User: What surface of this DUF1810 domain-containing protein from Polynucleobacter does the 72-residue minibinder cover?

Target: MNHSVNHQELELNHFLEAQDEVWSEVLLELKNGRKETHWMWFIFPQLLGLGKSPMSIKYAIKNNEHAKAYWNQPILGARLRECFDLVEQSGKKPIEIFGDIDTKKYNSCKKLFKQFTNN

Starting binder: SEEEEDKKFEEELLKLAEIFDEATTLEEAEELLKAFKEAMEKFGDNEKHRKQIESFIESLKKYIEELKKKQQ

Folding the sequences together gives this model.
Amino acid sequence: MNHSVNHQELELNHFLEAQDEVWSEVLLELKNGRKETHWMWFIFPQLLGLGKSPMSIKYAIKNNEHAKAYWNQPILGARLRECFDLVEQSGKKPIEIFGDIDTKKYNSCKKLFKQFTNN
Amino acid sequence: SEEEEDKKFEEELLKLAEIFDEATTLEEAEELLKAFKEAMEKFGDNEKHRKQIESFIESLKKYIEELKKKQQ
């Protein structure tokens, strides 16, 4: 990666890389209404400070500007919107899809990005 | 193959990382530390795998110290 890359782009690439490895699995699991593999940290990212593990820190959204950049990134934003739509269209409560702990991550992510809906 | 070993490692690491986020008691955190040490025995000959496990162990040891202070 060359030195002309925007810092916001660098803070987003690790999401793209992680998601590209598992995107088909994510879609299948959400369409079936049951998470079975491990991807919450980078599919439904949450604000820095809410998780304690190295994974939670690695994939944290640092602030509102970072969240806005994520939401407006053509691939990441589209994927997050699709994931929210799939959860809402499932007819299941989030806890039925994700279980107790991951529902907290889902809700934190949704709360963070709610500010950009209808924008 | 190396690709198969990396996939097995990644699956185990991600599973342990989820447990890390779920651990709230000293007992849970110490059991998790044992699990990371077992992962080191299984995967630690690979330098890349070893460094990732060491990062988790270091973070978990800090968390364990925080939990111990709360008991005092």
């Amino acid at each position: 990666m060359n030195h002309s890359v925007n810092h916001q782009e660098l803070e987003l690439n690790h999401f793209l890389e992680a998601q590209d490895e598992v995107w088909s699995e994510v879609l299948l699991e959400l369409k079936n209404g049951r998470k079975e593999t491990h991807w919450m940290w980078f599919i439904f990212p949450q604000l820095l400070g809410l998780g304690k593990s190295p994974m939670s820190i690695k994939y944290a959204i640092k602030n509102n500007e970072h969240a806005k950049a994520y939401w407006n990134q053509p691939i990441l934003g589209a994927r997050l919107r699709e994931c929210f739509d799939l959860v809402e269209q499932s007819g299941k409560k989030p806890i039925e899809i994700f279980g107790d702990i991951d529902t907290k991550k889902y809700n934190s992510c949704k709360k963070l990005f709610k500010q950009f809906t209808n924008n | 193959s190396e690709e198969e070993e990396d996939k097995k490692f990644e699956e185990e690491l991600l599973k342990l990382a989820e447990i890390f986020d779920e651990a709230t008691t000293l007992e849970e955190a110490e059991e998790l530390l044992k699990a990371f040490k077992e992962a080191m025995e299984k995967f630690g000959d690979n330098e890349k795998h070893r460094k990732q496990i060491e990062s988790f162990i270091e973070s978990l040891k800090k968390y364990i110290e925080e939990l111990k202070k709360k008991q005092q």

Reply: Its first and third helices cover target loops bearing H38, W41, K52 and S53, and a helix bearing P54, M55 and S56. Every structure and binding verdict here comes from computation rather than experiment.

User: Binder L14 packs against target H38, W41 and M55, K15 grazes H38, and A23 has a backbone hydrogen bond with K52. Is predicted binding weaker or stronger with L14->V, K15->E and A23->G?

Reply: Much weaker, with no reliable pose. Shorter valine may lose packing and glycine may loosen the loop, but their effects cannot be separated.

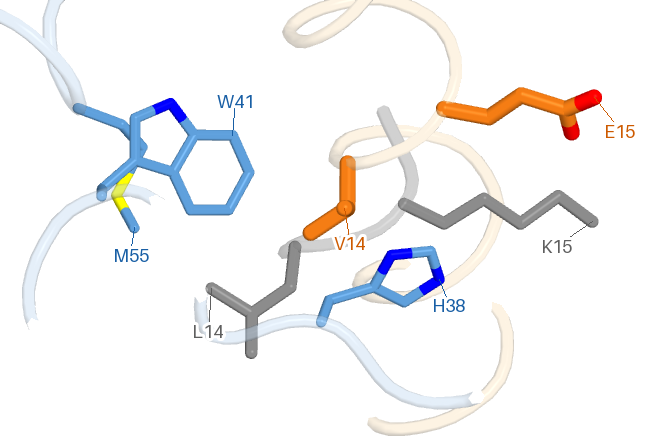
L14->V and K15->E near target H38, W41 and M55, with old side chains gray, new ones orange and target residues blue. The close-ups each come from a single predicted structure, whose polar contacts are dashed; the text follows the consensus of the predictions, so the two can differ.

User: Binder D21 hydrogen-bonds to target W41, K52, S53 and S56 and forms a salt bridge with K105. Summarise the modelled consequence of D21->N with K15->R.

Reply: Greatly reduced binding, and no dependable placement. Asparagine removes the charge and replaces an acceptor oxygen with a donor, plausibly disrupting that network.

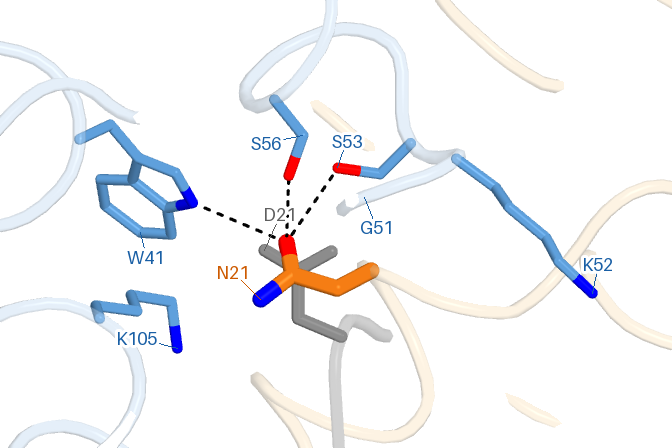
D21->N among target W41, K52, S53, S56 and K105.

User: Binder F56 rests on target P54 and M55. Is predicted binding diminished by F56->L with D21->E?

Reply: Yes, severely; the docking becomes uncertain. Glutamate keeps the charge but may overshoot its partners, although losing the aromatic ring could also matter.

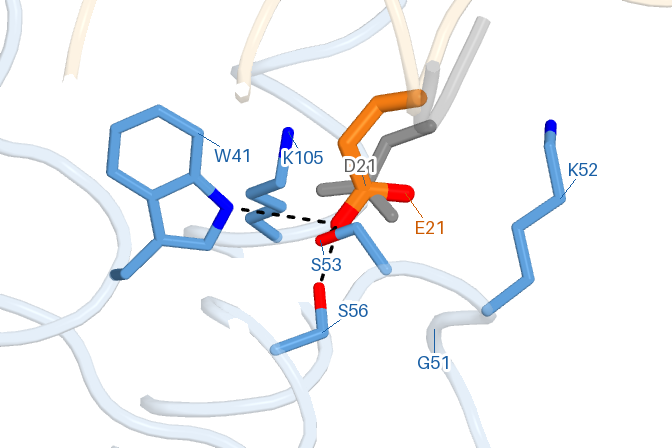
D21->E among target W41, K52, S53, S56 and K105.

User: Binder S59 contacts target P54, and Y63 lies against K52. Do S59->W and Y63->E favour or disfavour modelled binding?

Reply: They strongly disfavour it, leaving no trustworthy arrangement. Tryptophan may be too bulky beside P54, and glutamate gives up the ring that lay on K52.

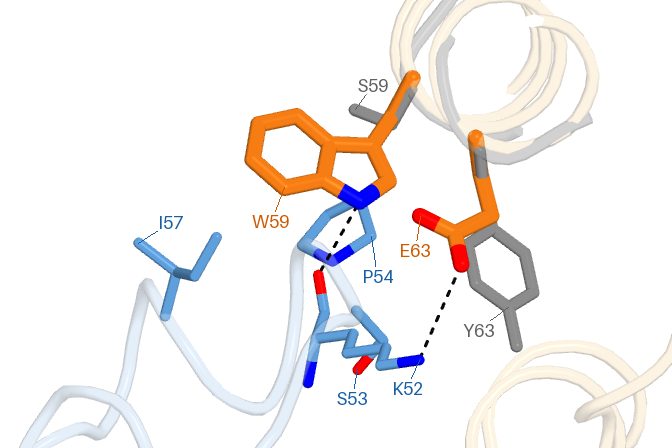
S59->W and Y63->E near target K52, S53 and P54.

User: Binder S55 only brushes target P54. Which direction does predicted affinity move with S55->I?

Reply: Upward. Isoleucine packs against P54, probably because its larger, nonpolar side chain suits the proline ring. This variant becomes the parent sequence, the baseline for comparison.

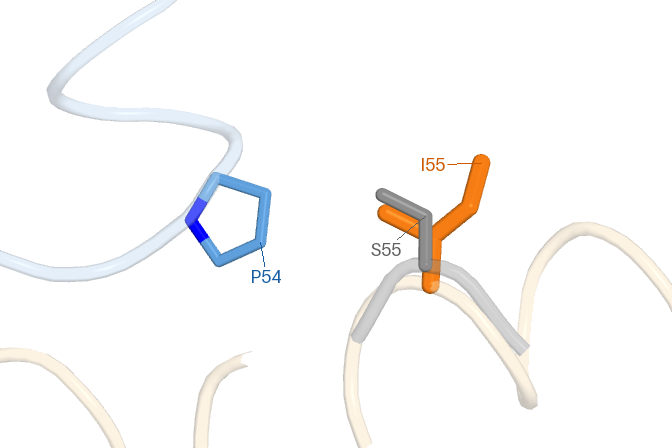
S55->I beside target P54.

User: Binder E18 pairs with target K35, hydrogen-bonds to H38 and packs on H38 and W41, but sits near negatively charged D102. Does E18->P reduce computed affinity?

Reply: Yes, sharply, and no convincing pose remains. Proline lacks the amide hydrogen a helix needs, so it probably distorts the first helix.

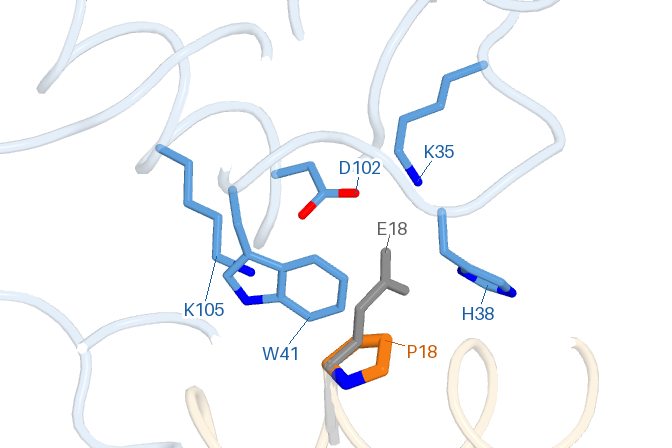
E18->P, overlaid on the parent's pose, near target K35, H38, W41 and D102.

User: Binder L14 sits on target H38, W41 and M55, and Y63 on K52. Weaker or stronger in the model with L14->H and Y63->M?

Reply: Neither, so the parent sequence stays. Histidine trades H38 for F42 and methionine still meets K52, though binder F20 and D21 lose backbone hydrogen bonds with K52. Gains and losses may cancel.

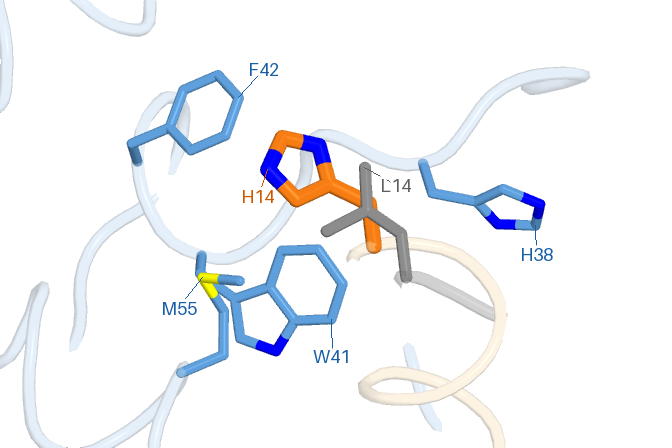
L14->H near target H38, W41, F42 and M55.

User: Binder F20 covers target K52, S53 and P54, E22 touches I101, and F56 meets P54 and M55. Summarise the prediction for F20->M, E22->W and F56->I.

Reply: Heavily reduced binding, without a credible complex. Removing both rings around P54 may be responsible, but so may the bulky tryptophan.

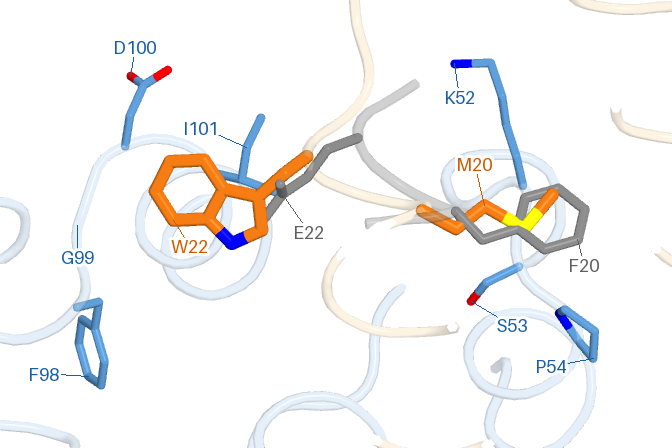
F20->M and E22->W near target K52, S53, P54 and I101.

User: Binder D6 makes no lasting target contact. Is modelled binding diminished by D6->Y?

Reply: No, it is essentially unchanged. Tyrosine finds no steady partner either, and is not kept.

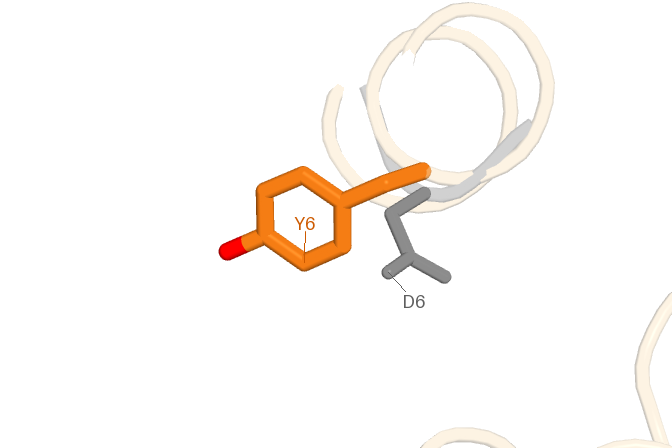
D6->Y, with no target residue close enough to draw.

User: Binder E18 contacts target K35, H38 and W41 near D102, while F56 covers P54 and M55. Do E18->A and F56->Y favour or disfavour predicted binding?

Reply: They favour it, giving a new parent sequence. Alanine retains only W41 but escapes the like charge of D102, while tyrosine keeps P54 and hydrogen-bonds to the M55 backbone. Either could explain the gain.

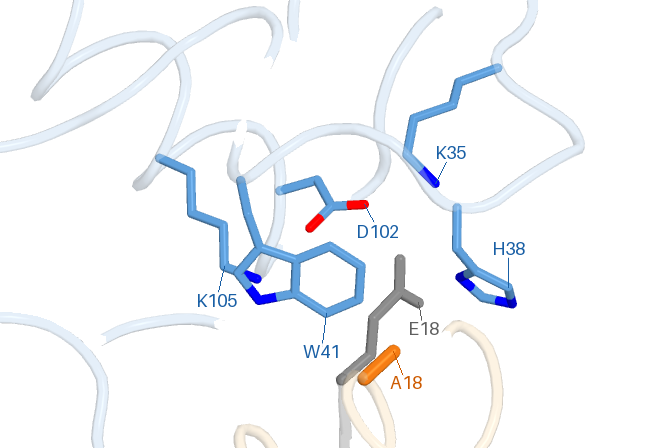
E18->A near target K35, H38, W41 and D102.

User: Binder L14 and A17 both pack against target W41 and M55, and F20 spans K52 to P54. Where does computed affinity move with L14->I, A17->Q and F20->Q?

Reply: Steeply downward, with no well-defined binding mode. Glutamine may crowd alanine's niche or poorly replace the phenyl ring; no mutation is isolated.

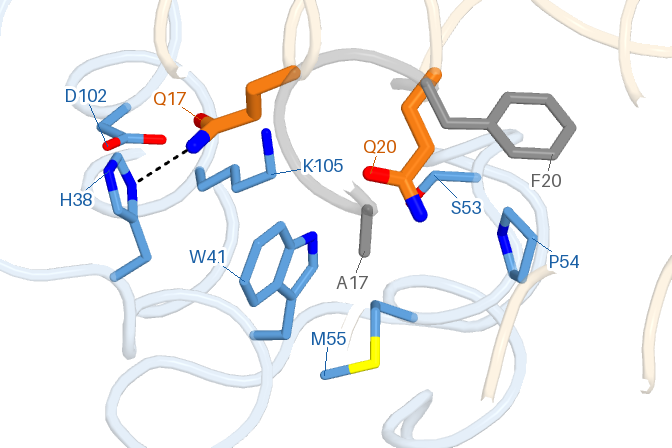
F20->Q and A17->Q near target W41, S53, P54 and M55.

User: Binder L14 meets target W41 and M55, K15 skims H38, and S59 touches P54. Do L14->F, K15->R and S59->A reduce predicted affinity?

Reply: No, they raise it, and all enter the parent sequence. Phenylalanine reaches H38, W41, F42 and M55, arginine still only skims H38, and alanine stays on P54. Fuller aromatic packing is a plausible contributor.

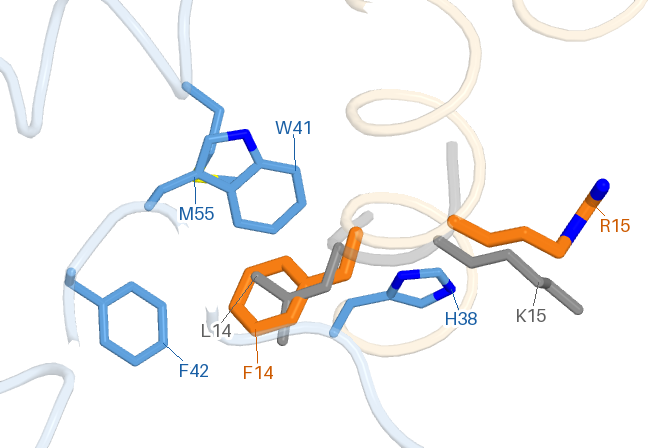
L14->F and K15->R near target H38, W41, F42 and M55.

User: Binder F14 fills that patch, Y56 packs on target P54 and M55 with a hydrogen bond to the latter, and Y63 contacts K52. Is modelled binding weaker or stronger with F14->V, Y56->F and Y63->W?

Reply: Weaker. Valine loses F42 and M55, phenylalanine cannot make the hydrogen bond, and tryptophan keeps K52. Both losses may contribute.

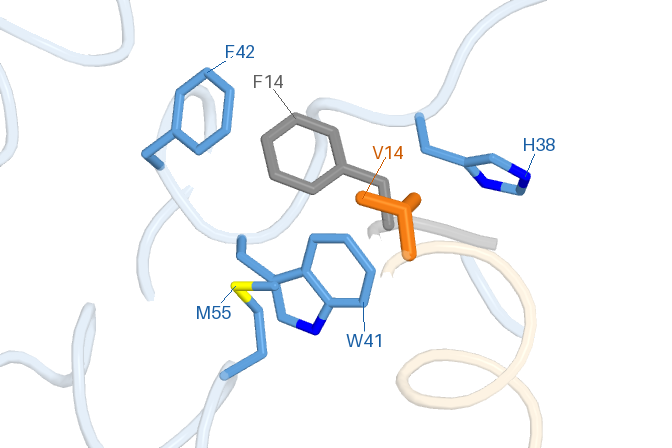
F14->V near target H38, W41, F42 and M55.

User: Neither binder D6 nor E10 steadily touches the target. Summarise the computed consequence of D6->Y with E10->K.

Reply: Enhanced binding, so the parent sequence takes both. Lysine forms a salt bridge with target E21, while tyrosine packs against and hydrogen-bonds to it. Since D6->Y alone was neutral in an earlier parent, the charge reversal probably matters, perhaps helping tyrosine engage.

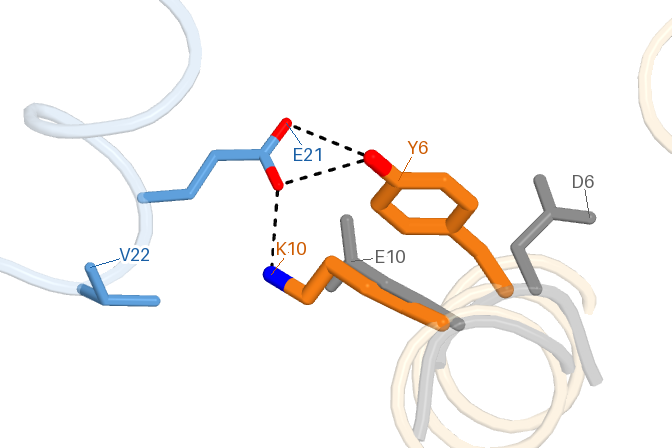
E10->K and D6->Y near target E21 and V22.

User: Binder A23 has a backbone hydrogen bond with target K52, and A59 rests on P54. Is predicted binding diminished by A23->K with A59->S?

Reply: Yes, diminished. Lysine loses that bond and approaches target K104, suggesting charge repulsion. Serine still touches P54, though its polarity may suit proline less well.

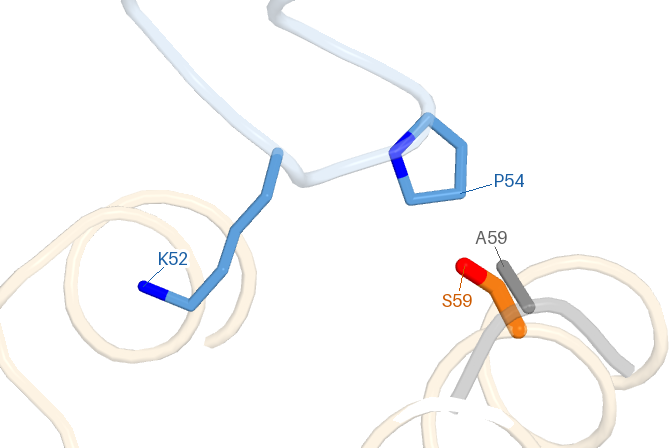
A59->S near target K52 and P54.

User: Binder E22 lies against target I101. Does E22->Q favour or disfavour modelled binding?

Reply: Neither, it seems, and it is not adopted. Glutamine preserves the contact, suggesting that the charge matters little here.

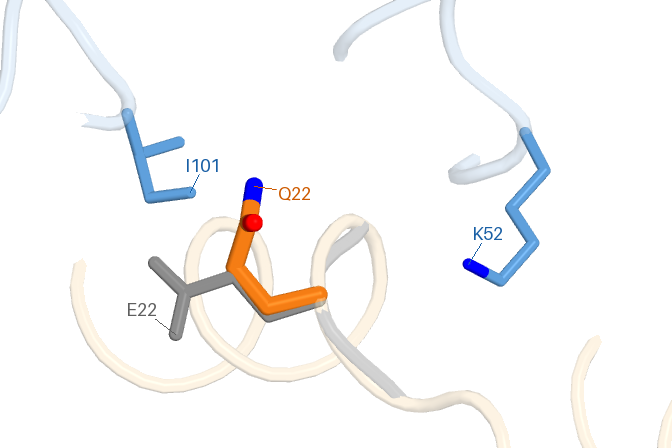
E22->Q near target K52 and I101.

User: Which design comes out best?

Reply: The one carrying D6->Y, E10->K, L14->F, K15->R, E18->A, S55->I, F56->Y and S59->A. It has a confidently modelled interface and far better predicted binding than the start.

Final binder: SEEEEYKKFKEELFRLAAIFDEATTLEEAEELLKAFKEAMEKFGDNEKHRKQIEIYIEALKKYIEELKKKQQ

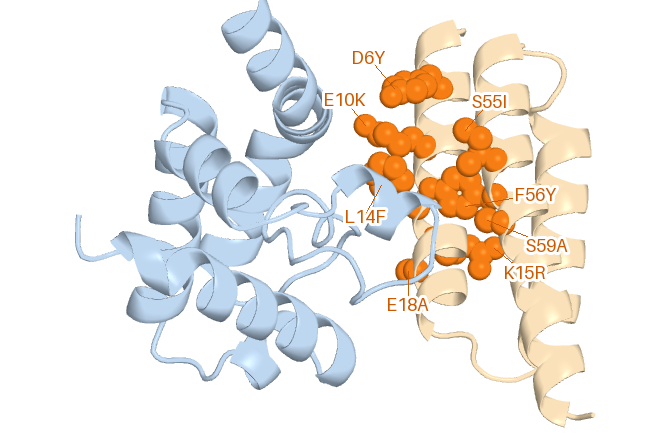
The final complex, with the target pale blue, the binder pale orange and changed side chains as orange spheres.

User: What does this target want from a binder?

Reply: The predictions favour a short acidic residue, binder D21, hydrogen-bonding to target W41, K52, S53 and S56. Nearby, they favour aromatic F14 and small A17 and A18 against the target's W41 patch. Around target P54, they favour binder F20, nonpolar I55, small A59, and Y56, whose hydroxyl can reach the M55 backbone. Binder K10 and Y6 add polar contacts with target E21, while positions 22 and 63 appear more tolerant.

They disfavour proline at binder position 18 and, less certainly because these mutations come in groups, replacing D21 or F20, valine at 14, bulk at 17 or 59, loss of the ring at 56, and positive charge at 23 near target K104.